Student: Two sequences to start from. The target is a metallopeptidase family protein from Actinomycetota, perhaps only one domain of it, and the binder is a 65-residue minibinder.
Target: MPADEGGREAPDLERFQELVEEALEEFPEQFLKLIQNVAVIVEEVATPQDAATAGVRNPINLLGLYIGVPFTKWGREWSGHLPDVIKIYRLPILAISRNDAEIRNRVRNVVLHELGHRAGLDEERLRELGVF
Starting binder: AAAADDDDADGLISFDDDDVNPDILREFIRVYSRFLEEADDGELLRWERRMLRRSLRQLRRLLRR

Predicted complex (target, then binder):
Amino acid sequence: MPADEGGREAPDLERFQELVEEALEEFPEQFLKLIQNVAVIVEEVATPQDAATAGVRNPINLLGLYIGVPFTKWGREWSGHLPDVIKIYRLPILAISRNDAEIRNRVRNVVLHELGHRAGLDEERLRELGVF
Amino acid sequence: AAAADDDDADGLISFDDDDVNPDILREFIRVYSRFLEEADDGELLRWERRMLRRSLRQLRRLLRR
Repeated sequence: MPADEGGREAPDLERFQELVEEALEEFPEQFLKLIQNVAVIVEEVATPQDAATAGVRNPINLLGLYIGVPFTKWGREWSGHLPDVIKIYRLPILAISRNDAEIRNRVRNVVLHELGHRAGLDEERLRELGVF
Repeated sequence: AAAADDDDADGLISFDDDDVNPDILREFIRVYSRFLEEADDGELLRWERRMLRRSLRQLRRLLRR
């Protein structure tokens, strides 16, 4: 069997997307039902606009970003369950991950953190859903 | 309650780990450098270009250590 470390290349975008899907499948079904209206997409790096949205000064440090309901011409009207997006940034995650298992674990943590903080789920509710 | 929206472990990283892959740092640099090339036409605002230059400076410093 071929070796998978040493000088081995980090996952390319297509393989990384597979790892993201695998990580998401490991969440309990009750949690997945809560985020079924959230699209998880992969991008290579955070942009300056992403950093501005997140309120951070340097995009290289950003592992993920939750983008909520877009502002509408209504402004303050709650739109309920419109599709939201979680961006997962490949290069930052690869920079601090040594193998596929670490990548999946970091993706899970990013999704958990971004959704938990942005959607108002606290640690007790996440624990009730079996996430940790 | 106070919002805690900036943790260095959950949504942000520090590149102080000595395991940072230099090939990934080079790819980082290449992508941001390409963004700045796109700015030659004025597609990026001044603040965006400044942010990208700062990011590149930091990535290059990390690559040299």
Where do they meet?

Tutor: The binder has a long leading loop followed by two helices. In the loop, Asp10 hydrogen-bonds to the target's His113, while Gly11 and Ile13 pair backbone to backbone with the target's Leu63 and Asn61. Helix 1 lays Ile24, Phe28, Val31, Tyr32 and Phe35 against a largely greasy surface that includes the target's Val45, Ile60, Leu91 and Pro92, and its Glu27 forms a salt bridge with the target's Arg90. Helix 2 brings Trp47, Glu48, Met51 and Leu52 to the target's Pro48, with Ser55, Gln58 and Leu59 near the target's Asn58 and Ile60. All of this is computed: a structure prediction model supplies both the poses and the verdicts on binding, and no lab has tested them.

Student: Take two swaps on helix 2, Glu48→Pro and Leu59→Phe. Can you tell me whether binding to the target gets worse or better with this candidate?

Tutor: Worse, most likely, and by a large margin, so the starting design remains the best design so far. Glu48 rests on the target's Pro48 and hydrogen-bonds to its Gln49; Leu59 touches the target's Ile60. With both swaps, the model no longer finds a placement it trusts. Proline tends to disrupt a helix, which may contribute, but the pair was not separated.

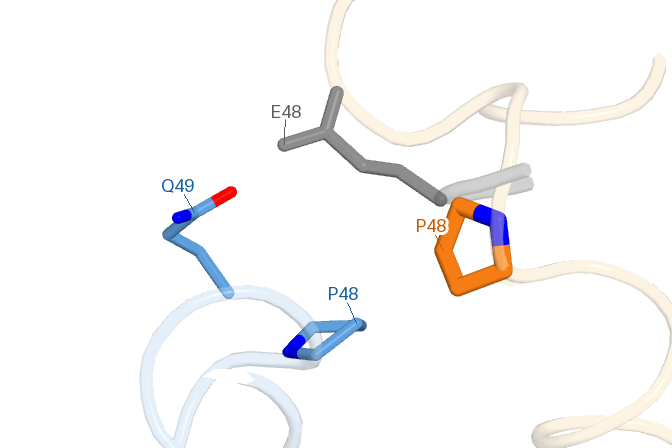
Glu48→Pro in close-up, with the old side chain in gray, the new one in orange and the target's Pro48 and Gln49 in blue. In every panel, a dashed line is a polar contact in that particular model; a bond that most other predictions lack is treated as absent in the text.

Student: Next, Phe28→Lys on helix 1 together with Leu59→Val on helix 2. For this candidate, what is the direction of any change in binding to the target?

Tutor: Downward: binding is predicted to deteriorate greatly, and the best design so far is kept. Phe28 sits among the target's Val45, Ile60, Leu91 and Pro92, and Leu59 again meets Ile60. The modelled complex loses its reliable pose. A charged lysine probably suits such greasy surroundings badly, though the share owed to Val59 is unknown.

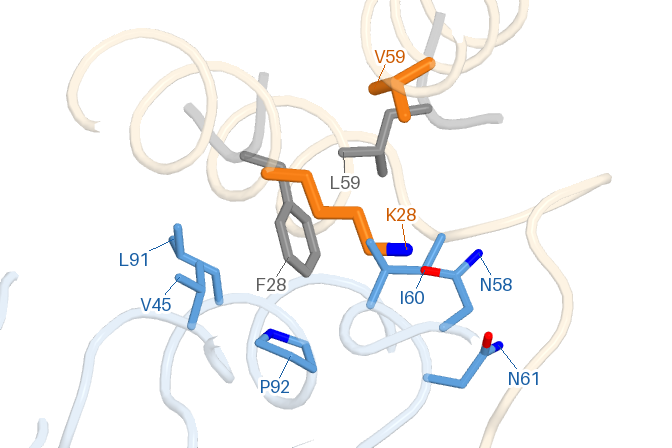
Phe28→Lys and Leu59→Val, laid onto the earlier design's pose, near the target's Val45, Asn58, Ile60, Asn61, Leu91 and Pro92.

Student: What about Phe28→His by itself? Is binding to the target worse or better?

Tutor: Worse, and again the predicted drop is large; the best design so far does not change. This time nothing else is altered, so the loss belongs to position 28. Histidine keeps an aromatic ring but is more polar than phenylalanine, a likely handicap beside the target's Val45, Ile60, Leu91 and Pro92. The model cannot place this candidate with any assurance.

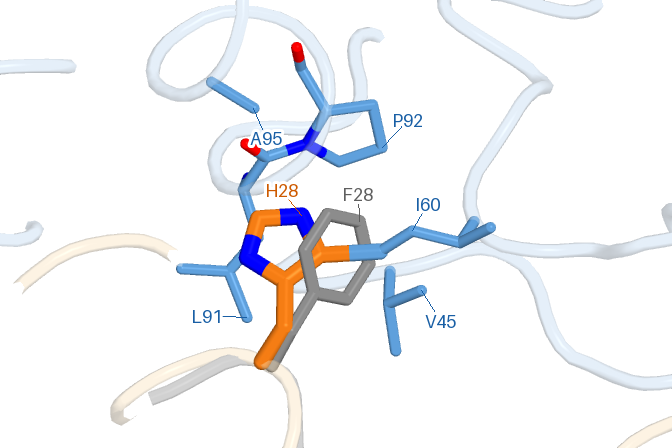
Phe28→His, with the target's Val45, Ile60, Leu91, Pro92 and Ala95.

Student: Now Asp7→Glu in the leading loop, paired with Glu48→Met on helix 2. Does binding to the target get worse or better?

Tutor: Worse, most likely, and far so; this candidate is dropped. Asp7 has no lasting contact with the target, whereas Glu48 has both its contact with the target's Pro48 and its hydrogen bond to Gln49. Methionine has no charge and is a poor replacement for that hydrogen bond, which may matter here. Still, the two swaps came together, and no dependable pose is left to compare.

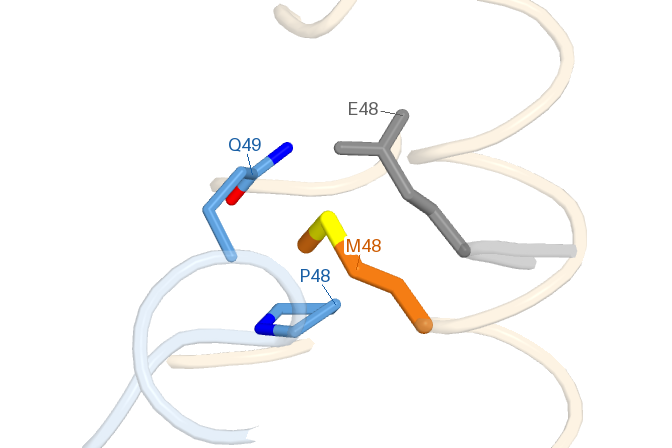
Glu48→Met, laid onto the earlier design's pose, beside the target's Pro48 and Gln49.

Student: Then keep the charge but shorten the side chain: Glu48→Asp alone. Which way does binding to the target move, if at all?

Tutor: Downward: binding is predicted to weaken, plainly but less drastically than with the candidates before it. The best design so far stands. Asp48 still rests on the target's Pro48, but the hydrogen bond to Gln49 is gone. The likely reason is reach, since aspartate is shorter than glutamate by one carbon.

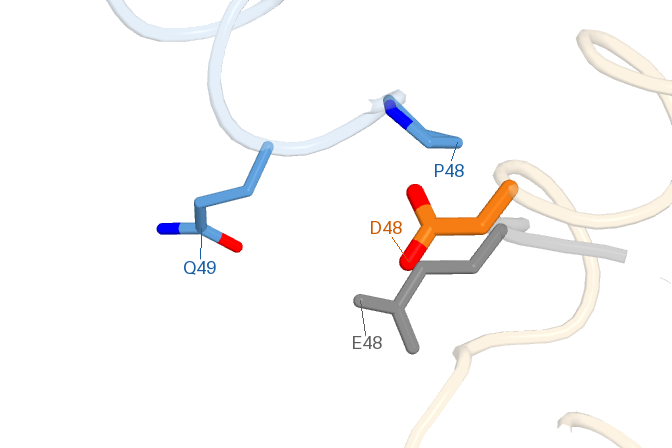
Glu48→Asp, with the target's Pro48 and Gln49.

Student: Two more together: Val20→Glu, in the loop just before helix 1, and Gln58→Leu on helix 2. Is binding to the target worse or better with them?

Tutor: Worse, by a wide predicted margin, and neither swap is carried forward. Val20 only grazes the target's Ala95. Gln58 does more, with a hydrogen bond to the target's Asn58 and contact with Ile60. Leucine cannot make that hydrogen bond through its side chain, a possible cost, but the new charge at position 20 could equally be to blame. The model gives no trustworthy pose to decide between them.

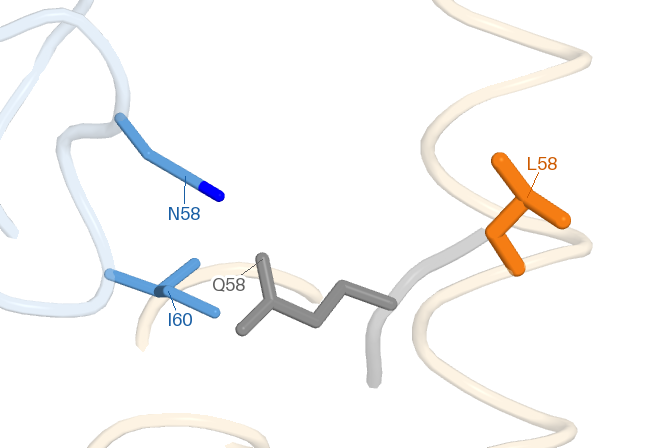
Gln58→Leu, laid onto the earlier design's pose, near the target's Asn58 and Ile60.

Student: Consider Leu12→Tyr in the leading loop with Ser55→Ala on helix 2. Can you tell me whether binding gets worse or better?

Tutor: Better, most likely, so this candidate becomes the best design so far. On paper it gives things up: Leu12 touched the target's Val56, Asn61 and Leu62, and Tyr12 keeps only Asn61. Ser55 loses its hydrogen bond to the target's Asn58, while Ala55 settles against Pro59. Small, nonpolar alanine plausibly suits that proline, but the contacts don't fully explain the gain, and the two swaps can't be credited separately.

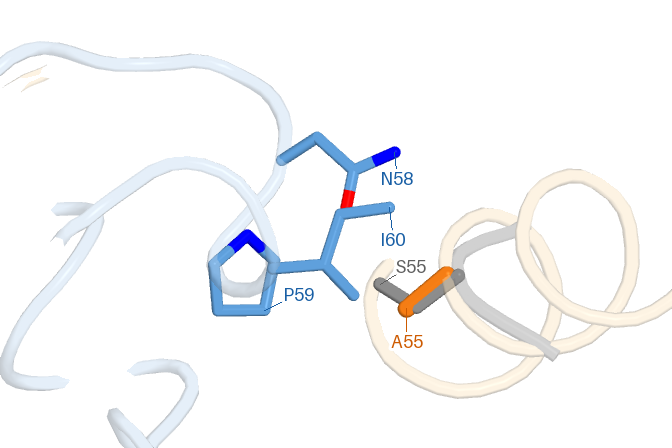
Ser55→Ala, with the target's Asn58, Pro59 and Ile60.

Student: Building on that, swap Ile13→Asn in the loop and Glu27→Gln on helix 1. What direction does binding take?

Tutor: Upward: binding is predicted to improve, and both swaps join the best design so far. Ile13 had backbone hydrogen bonds to the target's Asn61 and touched Asn61, Leu63 and Ile96; Asn13 has no steady contact at all. Gln27 stays against the target's Leu91 and adds a hydrogen bond to Arg90. The whole pose also shifts, bringing the binder's Ala1 to the target's Ala54 and Glu114, and pairing Ala2 with Leu63 through their backbones. These new contacts may offset what Ile13 gave, but the swaps were not tested apart.

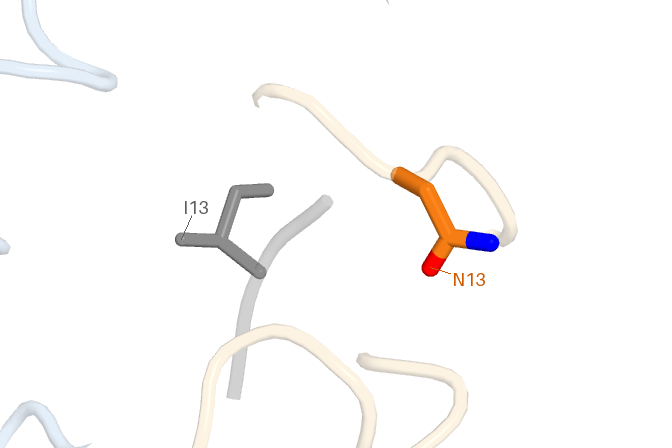
Ile13→Asn, with the old binder laid onto the new pose and no target residue close enough to be drawn.

Student: Next, Asp19→Glu in the loop and Tyr32→Ile on helix 1. Is binding to the target worse or better?

Tutor: Worse, with a large predicted loss, so the best design so far is unchanged. Asp19 merely skims the target's Arg98. Tyr32 is busier: it lies against the target's Val45, Pro59 and Ile60, and its side chain hydrogen-bonds to the backbone of Ala46. Isoleucine is greasy too but has no group for that hydrogen bond, which is a probable cause. The paired swap at 19 keeps this from being certain, and the pose is no longer reliable.

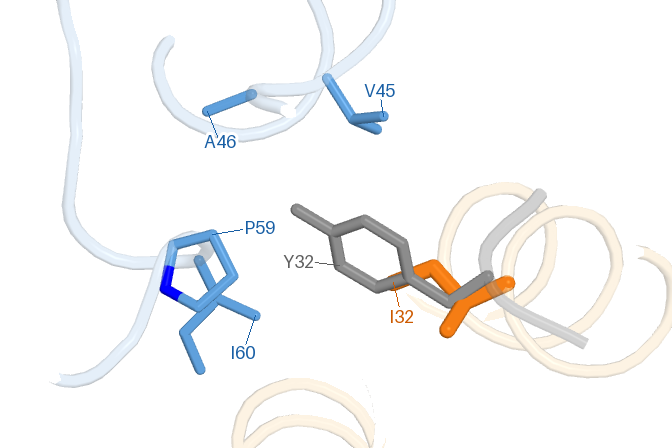
Tyr32→Ile, laid onto the earlier design's pose, near the target's Val45, Ala46, Pro59 and Ile60.

Student: A small one: Ser14→Ala, in the loop. Does it make binding worse or better?

Tutor: Most likely neither, so the best design so far keeps its serine. Ser14 lightly meets the target's Ile96, and Ala14 lightly meets Ile96 and Asn61. With so little contact on either side, a flat prediction is unsurprising.

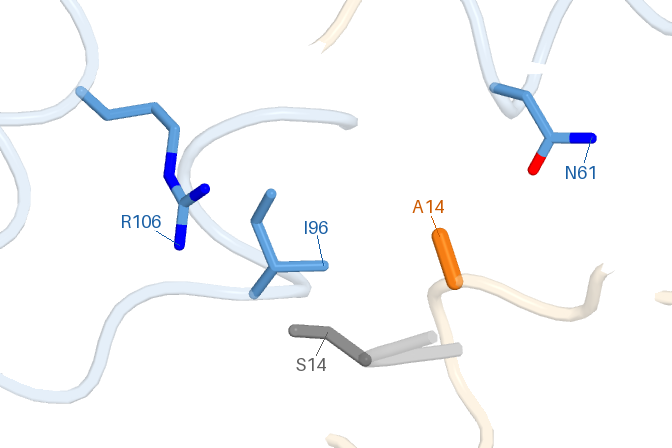
Ser14→Ala, with the target's Asn61, Ile96 and Arg106.

Student: Back to helix 1 with Phe28→Met alone. What is the direction of any change in binding to the target?

Tutor: Upward: binding is predicted to improve, and Met28 enters the best design so far. It keeps the target's Ile60, Leu91 and Pro92 and lets go of Val45. Elsewhere, the binder's Asn21 now pairs with Ala95 through the backbone and Met51 reaches Arg57, while Ala1 and Ala2 lose backbone hydrogen bonds to Glu114, Leu63 and Gly64. Methionine is nonpolar, unlike the histidine and lysine tried here, so it plausibly fits the greasy surroundings. Why it should beat phenylalanine, the contacts don't say.

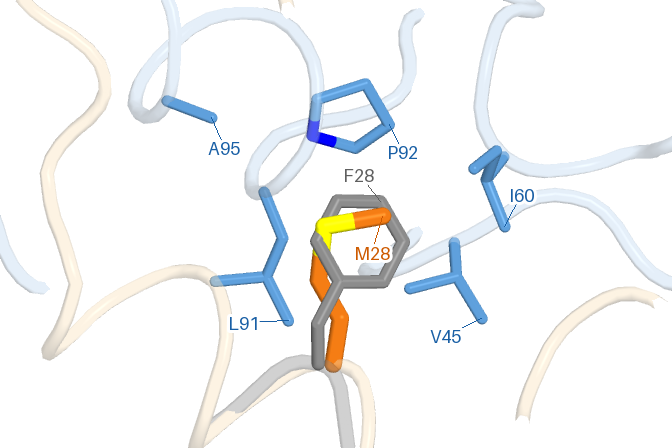
Phe28→Met, with the target's Val45, Ile60, Leu91, Pro92 and Ala95.

Student: And Glu48→Asn, on helix 2? Is binding worse or better?

Tutor: Worse, and the predicted fall is large; Glu48 stays in the best design so far. In this pose Glu48 touches the target's Pro48 but no longer hydrogen-bonds to Gln49. Asn48 has no steady contact. Nearby, Trp47 loses the target's Ala52 and Met51 loses Ala51, and in the loop Phe15 loses Ile60. Asparagine is both shorter and uncharged, and either difference could contribute.

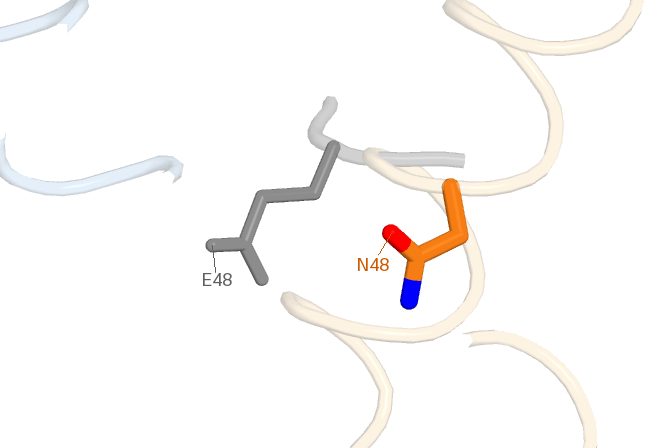
Glu48→Asn, with the old binder laid onto the new pose and no target residue close enough to be drawn.

Student: Near the start of the loop, try Ala3→Phe. Does binding to the target get worse or better?

Tutor: Most likely neither, so Ala3 remains. It only brushes the target's Gly55 and Leu62, and the much larger Phe3 finds no steady partner. Met51 loses its contact with the target's Arg57, but Arg54 also moves out of that residue's like-charged company. Those changes may roughly cancel.

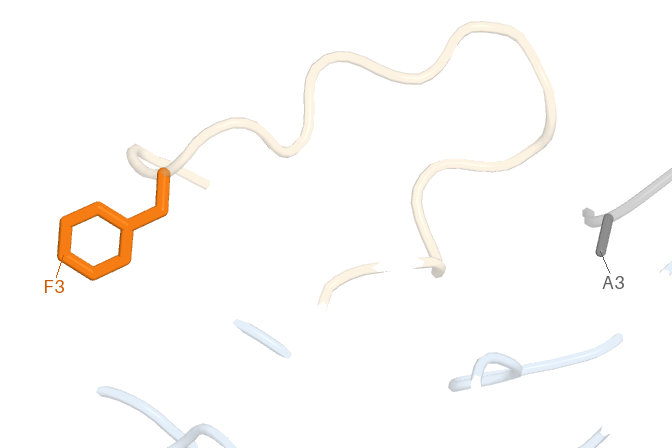
Ala3→Phe, with the old binder laid onto the new pose and no target residue close enough to be drawn.

Student: At the same end, Ala1→Thr with Ala3→Lys. Which way does binding go?

Tutor: No directional change is predicted, and the best design so far stays put. Ala1 lightly touches the target's Ala54 and Glu114, and Ala3 does the same with Gly55 and Leu62. Neither Thr1 nor Lys3 holds a steady contact. Losing such faint touches seems to cost little.

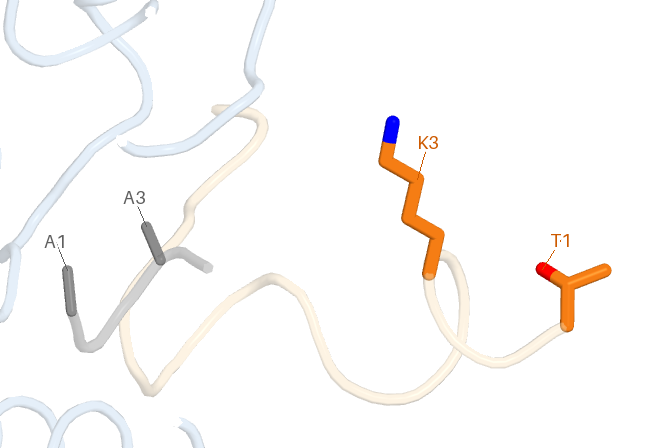
Ala1→Thr and Ala3→Lys, with the old binder laid onto the new pose and no target residue close enough to be drawn.

Student: Gln58→Met on helix 2, with nothing else. Is binding worse or better?

Tutor: Neither; it is predicted to be unchanged, and Gln58 is retained. In the current pose Gln58 no longer bonds to the target's Asn58 and simply rests on Ile60. Met58 does the same, which probably explains the tie, although Met51 loses Arg57. A nonpolar side chain is therefore tolerated here, at least in this pose.

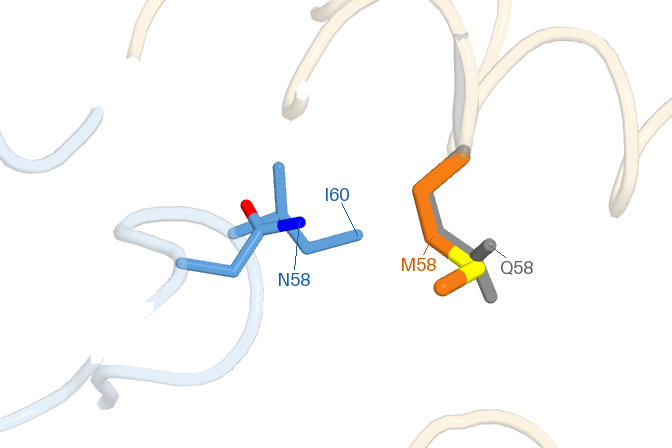
Gln58→Met, with the target's Asn58 and Ile60.

Student: Now Asp5→Phe in the loop with Glu48→Met on helix 2. Worse or better binding?

Tutor: Worse, most likely, and by a lot, so the best design so far is not replaced. Asp5 only glances off the target's Val56, while Glu48 sits on Pro48. Once more the model loses confidence in the pose. Trading the charged Glu48 for nonpolar methionine is a plausible cause, but Phe5 came with it.

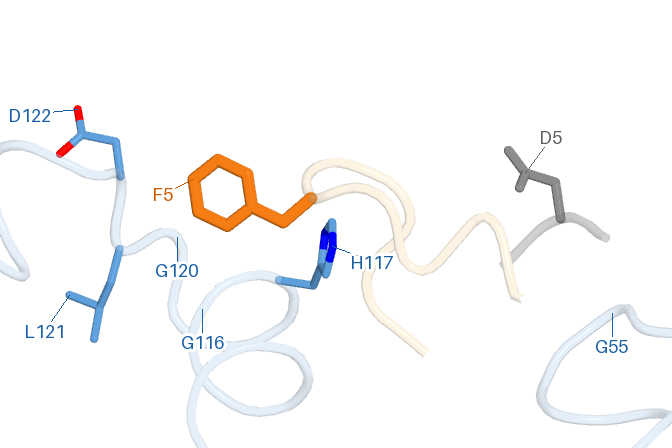
Asp5→Phe, laid onto the earlier design's pose, near the target's Gly55, Gly116, His117, Gly120, Leu121 and Asp122.

Student: So which design ends up best, and what does it carry?

Tutor: The one with Tyr12, Asn13, Gln27, Met28 and Ala55, predicted to bind far better than the starting design.
Final binder: AAAADDDDADGYNSFDDDDVNPDILRQMIRVYSRFLEEADDGELLRWERRMLRRALRQLRRLLRR

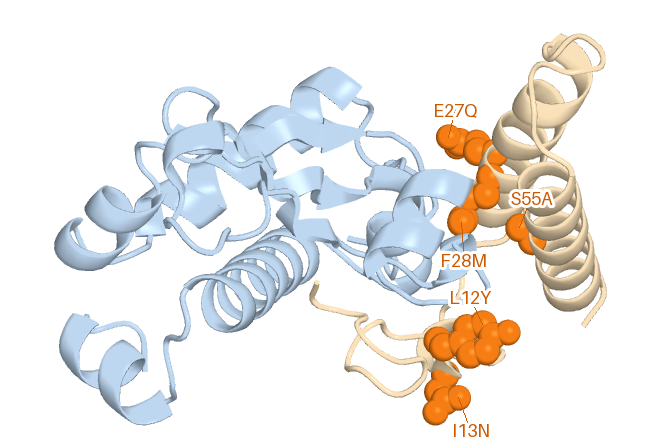
The whole final complex, with the target in pale blue, the binder in pale orange and the side chains that differ from the start as orange spheres.

Student: What, then, does this target want from a binder?

Tutor: The predictions favor a greasy face on helix 1. Ile24, Met28, Val31 and Phe35 line it, against target residues such as Val45, Ile60, Leu91 and Pro92. Position 28 is the best tested: methionine beats phenylalanine, histidine alone is far worse, and lysine fails in a pair, so polar or charged side chains are best avoided there. Tyr32 appears worth keeping for its mix of greasy contact and hydrogen bond, though its one replacement had a partner.

On helix 2, Trp47, Met51 and Leu52 gather around the target's Pro48, but none of them was varied. Glu48 was, and every replacement scored worse. Aspartate and asparagine show that alone; proline and methionine were only tried in pairs. A long, charged side chain is the safest choice there. Position 58 accepts glutamine or methionine against Ile60, while the failure with leucine remains unresolved because Glu20 came with it.

Tyr12 with Ala55, and Asn13 with Gln27, are favored as pairs, not as proven single improvements. Positions 1, 3 and 14 seem forgiving, so effort is better spent on the helices.